# Fitting a nanobody to a DUF35 protein, swap by swap

The target is a DUF35 domain-containing protein from Thermoprotei, possibly just one domain of it. The site mixes short strands with loops, and puts greasy side chains close to charged ones. How can a binder cover the first kind without leaving the second buried and unpaired?

Target sequence: MVRVQVCRRCGRINLPFKYRCKCGSREFDYIEMNIEGTLVATTKIFITPKGYPSPLLVGLVDAGNLKLLVRLEEEAPVGNVIEVVQADGGVLVGRPKKLVTDGS

Starting nanobody: EVQLVESGGGLVQPGGSLRLSCTTSTSLSNVNIIGWYRQAPGKQRELVASISIADYPRYADSMKGRFTISRDNARNTVFLEMNNLTTEDTAVYYCNAIARSPRRGPGLYWGQGTQVTVSS

In silico complex, binder last:
Amino acid sequence: MVRVQVCRRCGRINLPFKYRCKCGSREFDYIEMNIEGTLVATTKIFITPKGYPSPLLVGLVDAGNLKLLVRLEEEAPVGNVIEVVQADGGVLVGRPKKLVTDGS
Amino acid sequence: EVQLVESGGGLVQPGGSLRLSCTTSTSLSNVNIIGWYRQAPGKQRELVASISIADYPRYADSMKGRFTISRDNARNTVFLEMNNLTTEDTAVYYCNAIARSPRRGPGLYWGQGTQVTVSS
């Protein structure tokens, strides 16, 4: 589950939350929802801030109306389906999903 | 569990027009935002247009006024009118929504996609 801010006027999804949407509205809904998306970019960061592992796996996940920068729990190829969750402190974590292999 | 069903795709000549429809299994009053993405072979999926619960449309800059998104709340349907089509518009078009489901709460939903092919 990820808590996101949705603008009531234009529908932009904001994460992190904004005081005022790009469209000028200050009216928002706050929704916890399940997010899955496609990994569109990935990188490794070897020099990391204190408290982060090295290497830090980072991915950009495209979930349609929402593009999220996430810490990947494990390496995954571009194109893989990623489940996004929100860890303590609001950190976004991506979990690669395994493909169904039955051929259906 | 909100279902999104696209229709209206097909083959069209350059300069032609198509209207895509996306019908939702829930009232559009339960849909915070709904719109269209497209993915051409070898390209990333990109926003085409979206429309919010407040009837506020948004368009990707590349559409340059050729596309119009609208909603019909009575039919639970969102339309994408595409005019002056070129071969660069060839792609699978996907409906995408953030909606509240009575059984599962809020979620992000995708349709199956509809093929649009612009070819002479």

Nothing here is measured: both the structures and the verdicts on them come from computation. Numbering runs sequentially along each chain, with no antibody scheme, and residues belong to the nanobody unless marked as the target's. Each design is built on and compared with the best so far, called the reference, which is initially the starting nanobody.

## N32Y/Y56L/N96D

Problem: What does N32Y/Y56L/N96D, one swap in each CDR loop, do?

Solution: Computed binding goes down. In the reference, N32 hydrogen-bonds to target D29, Y56 rests on target R9 and C10, and N96 hydrogen-bonds to target N65. The variant cannot be placed reliably, so the cause stays open.

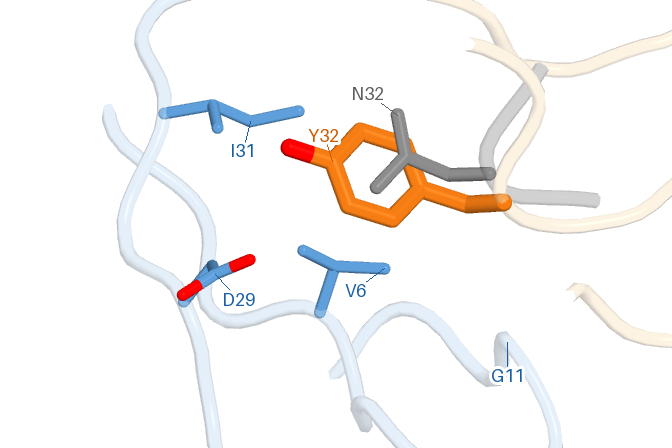
N32Y near target V6, G11, D29 and I31, with the old side chain gray, the new one orange and target residues blue. These views use one predicted model apiece and draw its polar contacts as dashes; some don't hold up in repeat predictions, and the text doesn't count them.

## R58E/P106Y

Problem: How does R58E/P106Y fare, reversing a CDR2 charge and adding an aromatic ring to CDR3?

Solution: Computed binding holds about level. R58 sits against the like charge of target R12, whereas E58 forms a salt bridge with it. Y106 keeps proline's contact with target I31, adds target M33 and makes a backbone hydrogen bond with target N34. These attractive contacts bring no clear gain, and the reference stays.

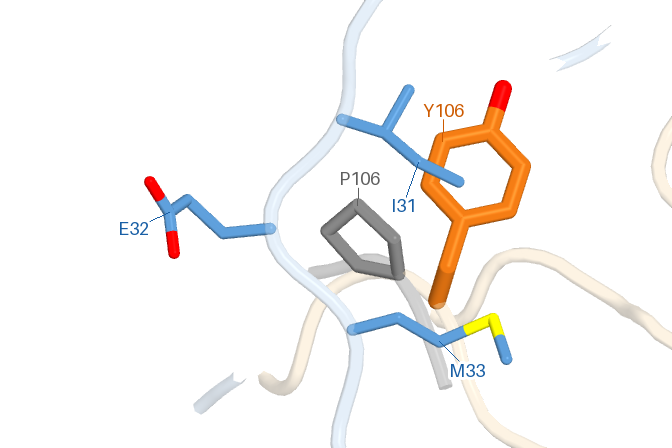
P106Y beside target I31, E32 and M33.

## I33L/A54L/I98L

Problem: What happens with leucine in all three loops, I33L/A54L/I98L?

Solution: The modelled interaction gets weaker. The original I33, A54 and I98 lie against target G11, R9 and I13 respectively. Leucine is also hydrophobic, so shape may be the trouble, but no dependable pose emerges to show it.

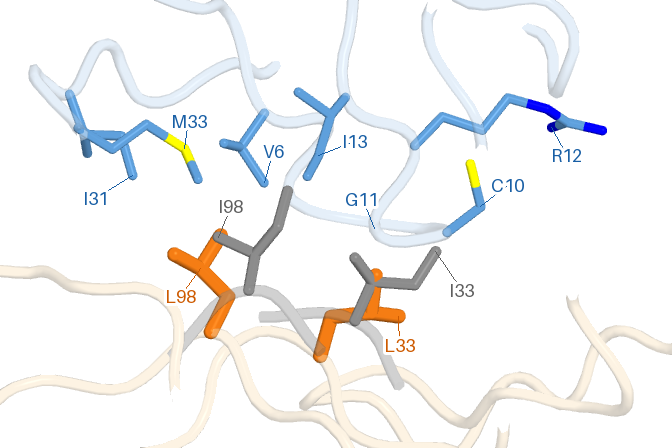
I98L and I33L near target G11, I13 and M33.

## R58E/G107F

Problem: What if the charge reversal comes with a different CDR3 ring, as R58E/G107F?

Solution: The pair is computed to be unfavorable. G107 has no steady contact to lose, and the variant's position is too uncertain to tell whether E58 reaches target R12.

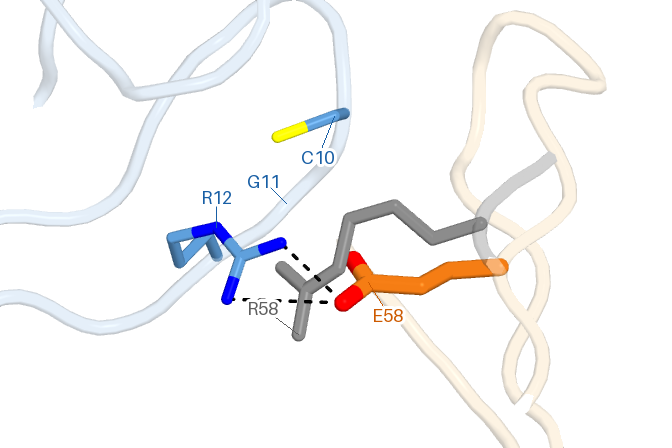
R58E beside target C10, G11 and R12.

## I33L/S52N

Problem: How does I33L/S52N, in CDR1 and CDR2, compare?

Solution: Computed binding falls. In the reference, I33 covers target G11, while S52 hydrogen-bonds to the backbone of target R9 and nestles against target C10. The longer asparagine may not fit, though the new complex is poorly defined.

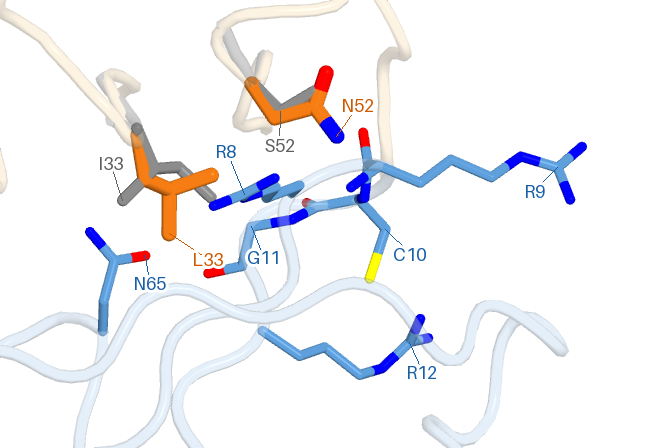
I33L and S52N, laid onto the earlier pose, near target R9, C10 and G11.

## I33T/I98Q

Problem: What comes of making two isoleucines polar with I33T/I98Q?

Solution: The modelled interaction gets much weaker, with no trustworthy pose. The isoleucines cover target G11 and I13. Polar replacements would have to shed water there, plausibly without finding hydrogen bonds in return.

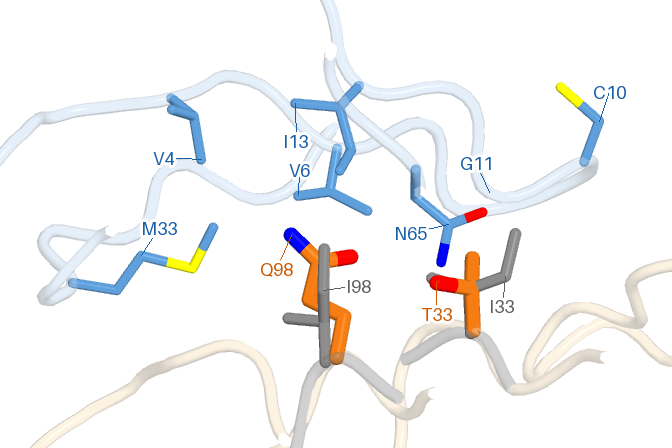
I98Q and I33T, laid onto the earlier pose, near target V6, G11 and I13.

## R58E/I98F/G107F

Problem: What about R58E/I98F/G107F, which puts two phenylalanines in CDR3?

Solution: Computed binding goes up, and this becomes the reference. Where I98 touches target I13, F98 spreads across target V6, I13, I31 and M33. E58 pairs with target R12, and F107 lies on target N34 and E36. R58E/G107F alone is unfavorable, so I98F makes the difference in this setting, probably by covering more hydrophobic surface.

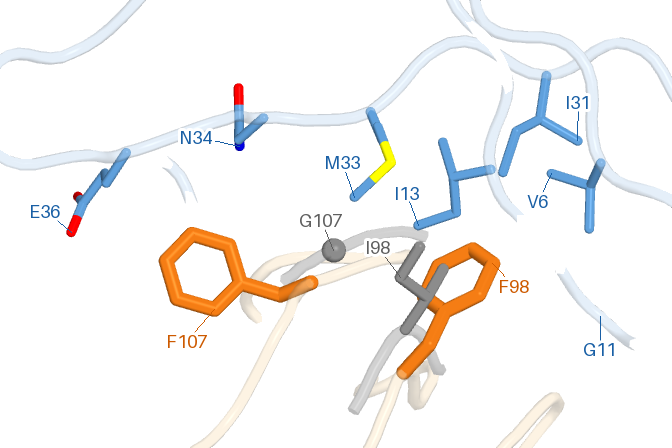
I98F and G107F with target V6, I13, I31, M33, N34 and E36.

## S52P/Y56F

Problem: What follows when S52P/Y56F removes two hydroxyls from CDR2?

Solution: Computed binding drops sharply, and no clear binding mode remains. Proline cannot offer serine's hydrogen bond to the target R9 backbone. Y56, which now rests on target R9, C10 and C23, changes too, so either swap could be responsible.

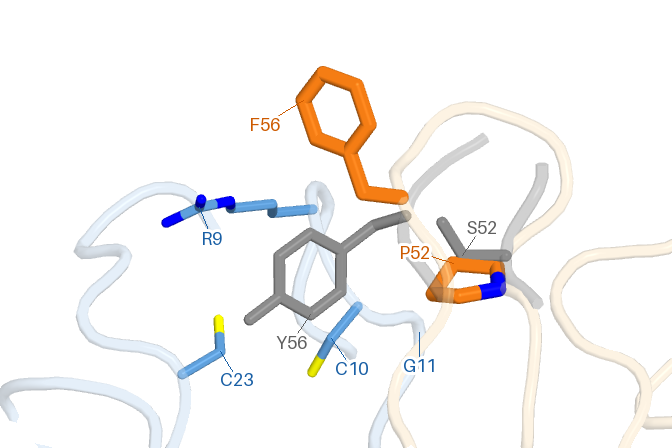
Y56F and S52P, laid onto the earlier pose, near target R9, C10 and C23.

## N32Y/F107R

Problem: Does N32Y/F107R, in CDR1 and CDR3, shift the balance?

Solution: The modelled interaction is essentially unchanged, so the reference stays. N32's hydrogen bond, here to the target G11 backbone, gives way to Y32 leaning on target I31. R107 only grazes target N34, where F107 covers it and target E36. The ring at 107 may be dispensable, or gains may offset its loss.

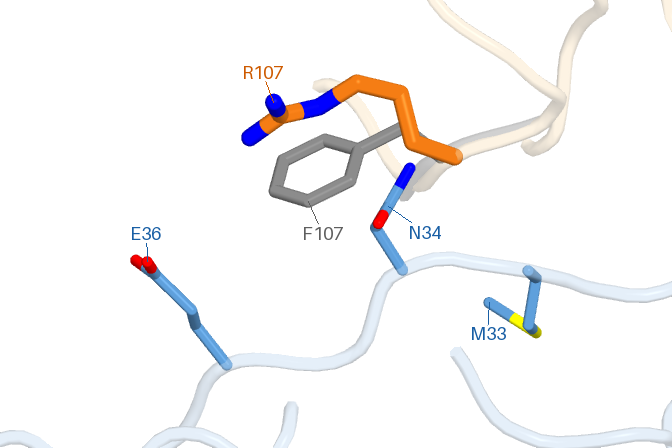
F107R beside target M33, N34 and E36.

## S52W/F107Y

Problem: How do the larger aromatics of S52W/F107Y fare?

Solution: They are computed to be strongly unfavorable. F107Y merely adds a hydroxyl near target N34 and E36, whereas tryptophan replaces a tiny serine tucked against target R9 and C10. Crowding at 52 is the likelier explanation, with no reliable structure to confirm it.

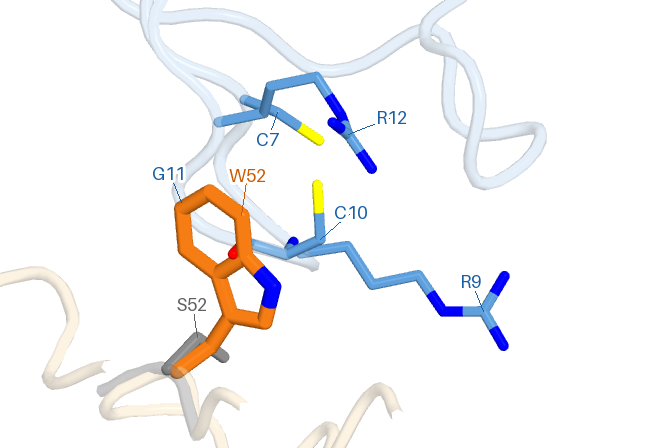
S52W, laid onto the earlier pose, near target R9, C10 and R12.

## Y56F/L108Q

Problem: What does Y56F/L108Q do, making CDR2 less polar and CDR3 more so?

Solution: Computed binding goes far down, and the placement becomes uncertain. L108 sits on target I13 and M33, greasy partners less suited to glutamine. But Y56F also appears in another steep decline, so the lost hydroxyl near the target R9 loop may matter too.

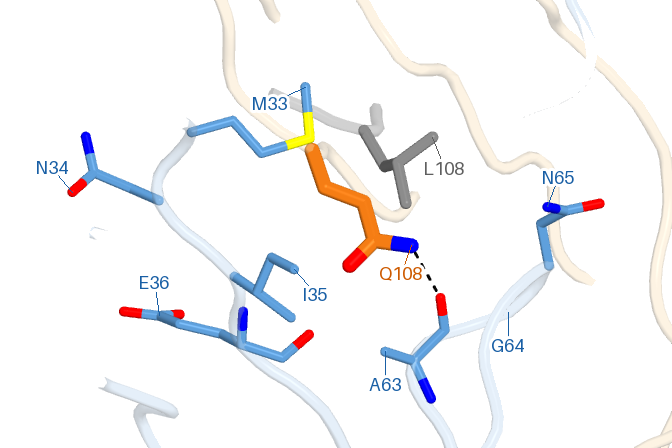
L108Q near target M33, N34 and N65.

## S52M/Y56L/F107N

Problem: What is the effect of S52M/Y56L/F107N, across CDR2 and CDR3?

Solution: The modelled interaction weakens greatly. The swaps remove the hydroxyl bonded to target R9's backbone, the ring over target C10 and C23, and the ring on target N34. Without a settled pose, their costs cannot be separated.

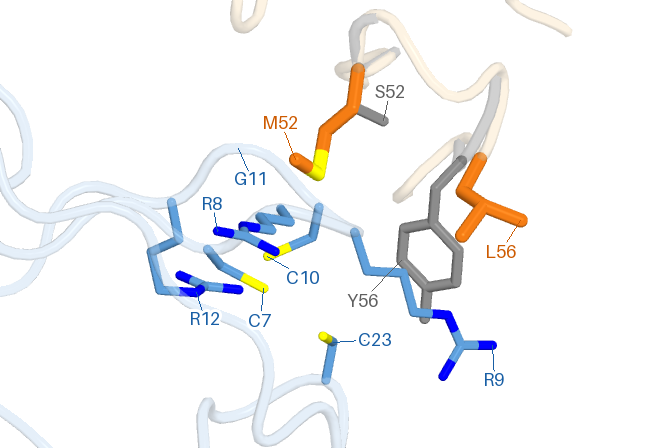
S52M and Y56L, laid onto the earlier pose, near target R9, C10 and C23.

## I33Y/S52H/P106L

Problem: What if each loop gains bulk through I33Y/S52H/P106L?

Solution: Computed binding declines. I33 and S52 lie close to target G11 and C10, perhaps too close for rings, while P106 rests on target I31 and M33. Where the replacements end up is unresolved.

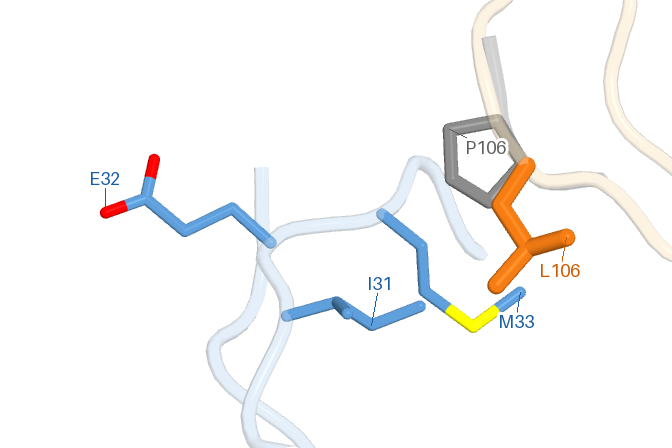
P106L, laid onto the earlier pose, beside target I31, E32 and M33.

## I33A/E58D/F98K

Problem: How does I33A/E58D/F98K fare, with two shorter side chains and a new charge?

Solution: The set is computed to be highly unfavorable and yields no firm pose. Lysine would put a charge on the hydrophobic patch around target I13 that F98 covers. Alanine may also fall short of target G11, and aspartate of target R12.

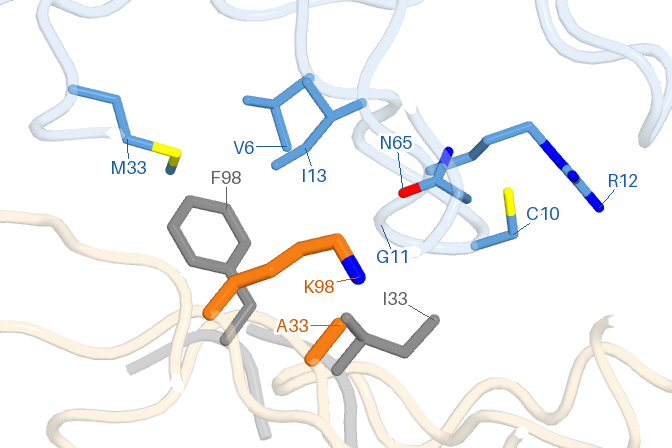
F98K and I33A near target V6, G11, I13 and M33.

## I53R/P106Y

Problem: What does I53R/P106Y, in CDR2 and CDR3, bring?

Solution: The modelled interaction gets stronger, and both swaps enter the reference. Y106 retains proline's contacts with target I31 and M33 and adds a backbone hydrogen bond with target N34, which R104 now bonds to as well. Position 53 has no steady contact before or after. The visible gains are in CDR3, though an indirect role for R53 remains possible.

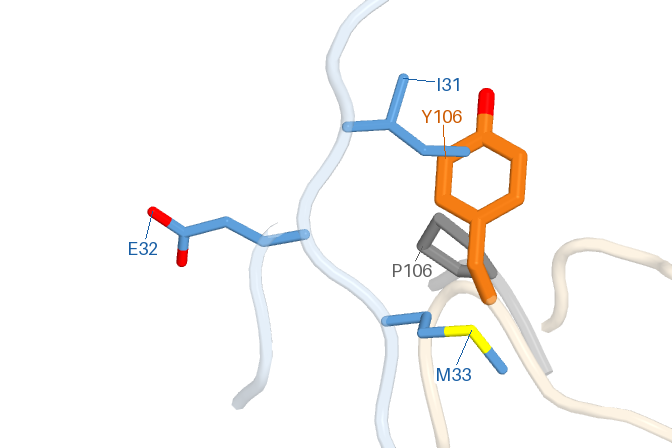
P106Y next to target I31, E32 and M33.

## N32Q/I33V

Problem: What does N32Q/I33V do, adding a carbon to one CDR1 residue and removing one from the next?

Solution: Computed binding rises, and both are carried forward. N32 brushes target V6, and Q32 also lightly reaches target G11 and I31. V33 keeps the contact with target G11, while E58 gains one with target C10. Such small shifts do not clearly explain the gain.

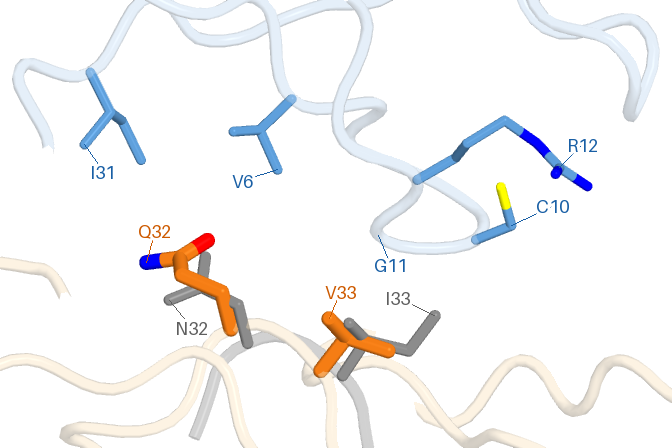
I33V and N32Q near target V6, G11 and I31.

## F98I/F107T

Problem: What happens when F98I/F107T takes both phenylalanines out of CDR3?

Solution: The change is computed to be favorable and becomes the reference. I98 covers less than F98 but holds target I13 and M33. T107 trades the ring's packing for a hydrogen bond to target N34. Y106 adds backbone hydrogen bonds with target E32 and N34, and R104 reaches target M1, though Y106 and L108 leave target M33. Smaller side chains may let the loop lie better along the target's backbone.

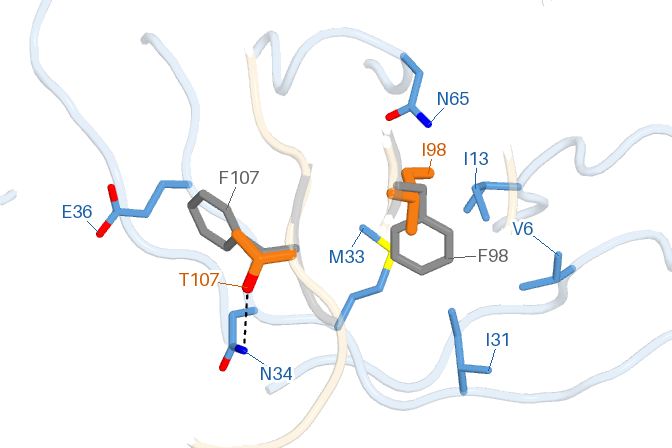
F98I and F107T with target I13, M33, N34 and E36.

## V33I/Y106L

Problem: How does V33I/Y106L compare, restoring isoleucine in CDR1 and placing leucine in CDR3?

Solution: Computed binding goes down steeply. I33 touches target G11 just as valine does. L106 lies on target I31 and M33 and keeps a backbone bond with target N34, but loses the one with target E32, and R104 leaves target M1. Poorer seating of CDR3 is plausible, although neither swap is isolated.

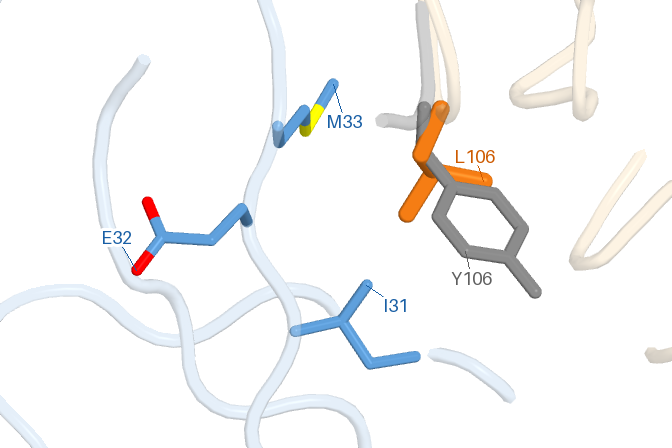
Y106L beside target I31, E32 and M33.

## A54D/R104I

Problem: What comes of A54D/R104I, adding an acid to CDR2 and removing a base from CDR3?

Solution: The modelled interaction gets weaker, so the reference stays. A54 only skims target R8 and R9, whereas D54 forms a salt bridge with target R8. I104 preserves arginine's contacts with target M1 and N34. However, S52 loses target R9 and C10, and Y56 loses target C10, suggesting that the new bridge pulls CDR2 out of place.

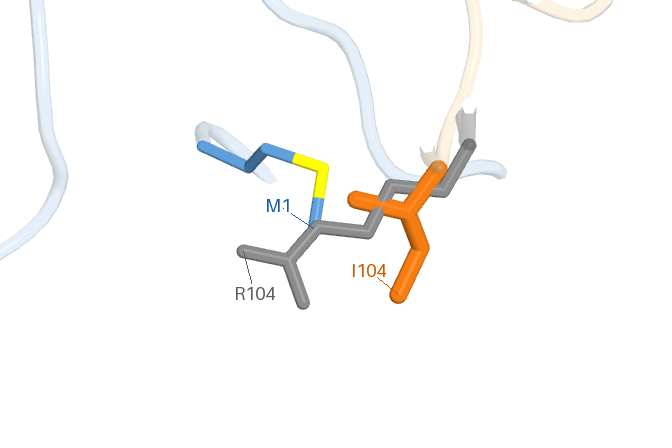
R104I beside target M1.

## What this target wants

The best design comes from the F98I/F107T step. It differs from the start by N32Q/I33V/I53R/R58E/P106Y/G107T, with far stronger computed binding and a confidently modelled interface.

Final nanobody: EVQLVESGGGLVQPGGSLRLSCTTSTSLSNVQVIGWYRQAPGKQRELVASISRADYPEYADSMKGRFTISRDNARNTVFLEMNNLTTEDTAVYYCNAIARSPRRGYTLYWGQGTQVTVSS

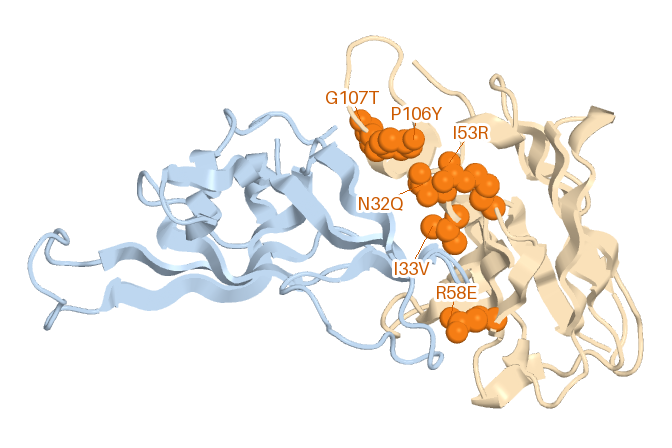
The final complex, with the target pale blue, the binder pale orange and side chains that differ from the start as orange spheres.

In CDR2, the predictions favor a small serine at 52 bonding to target R9's backbone, tyrosine at 56 over target R9 and C10, and glutamate at 58 opposite target R12. In CDR1, they favor compact V33 on target G11, with Q32 against target V6.

In CDR3, they favor a hydrophobic residue at 98 over target I13 and M33, isoleucine or phenylalanine depending on its neighbors. Y106 rests on target I31 and bonds through backbone to target E32 and N34. R104 and the small, polar T107 also bond to target N34, while L108 lies against target N65.

The predictions discourage replacing S52 or Y56, putting polar or charged side chains at 98, and adding a salt bridge at the expense of CDR2's existing contacts. Because every design changes several residues, these preferences are inferences from combinations.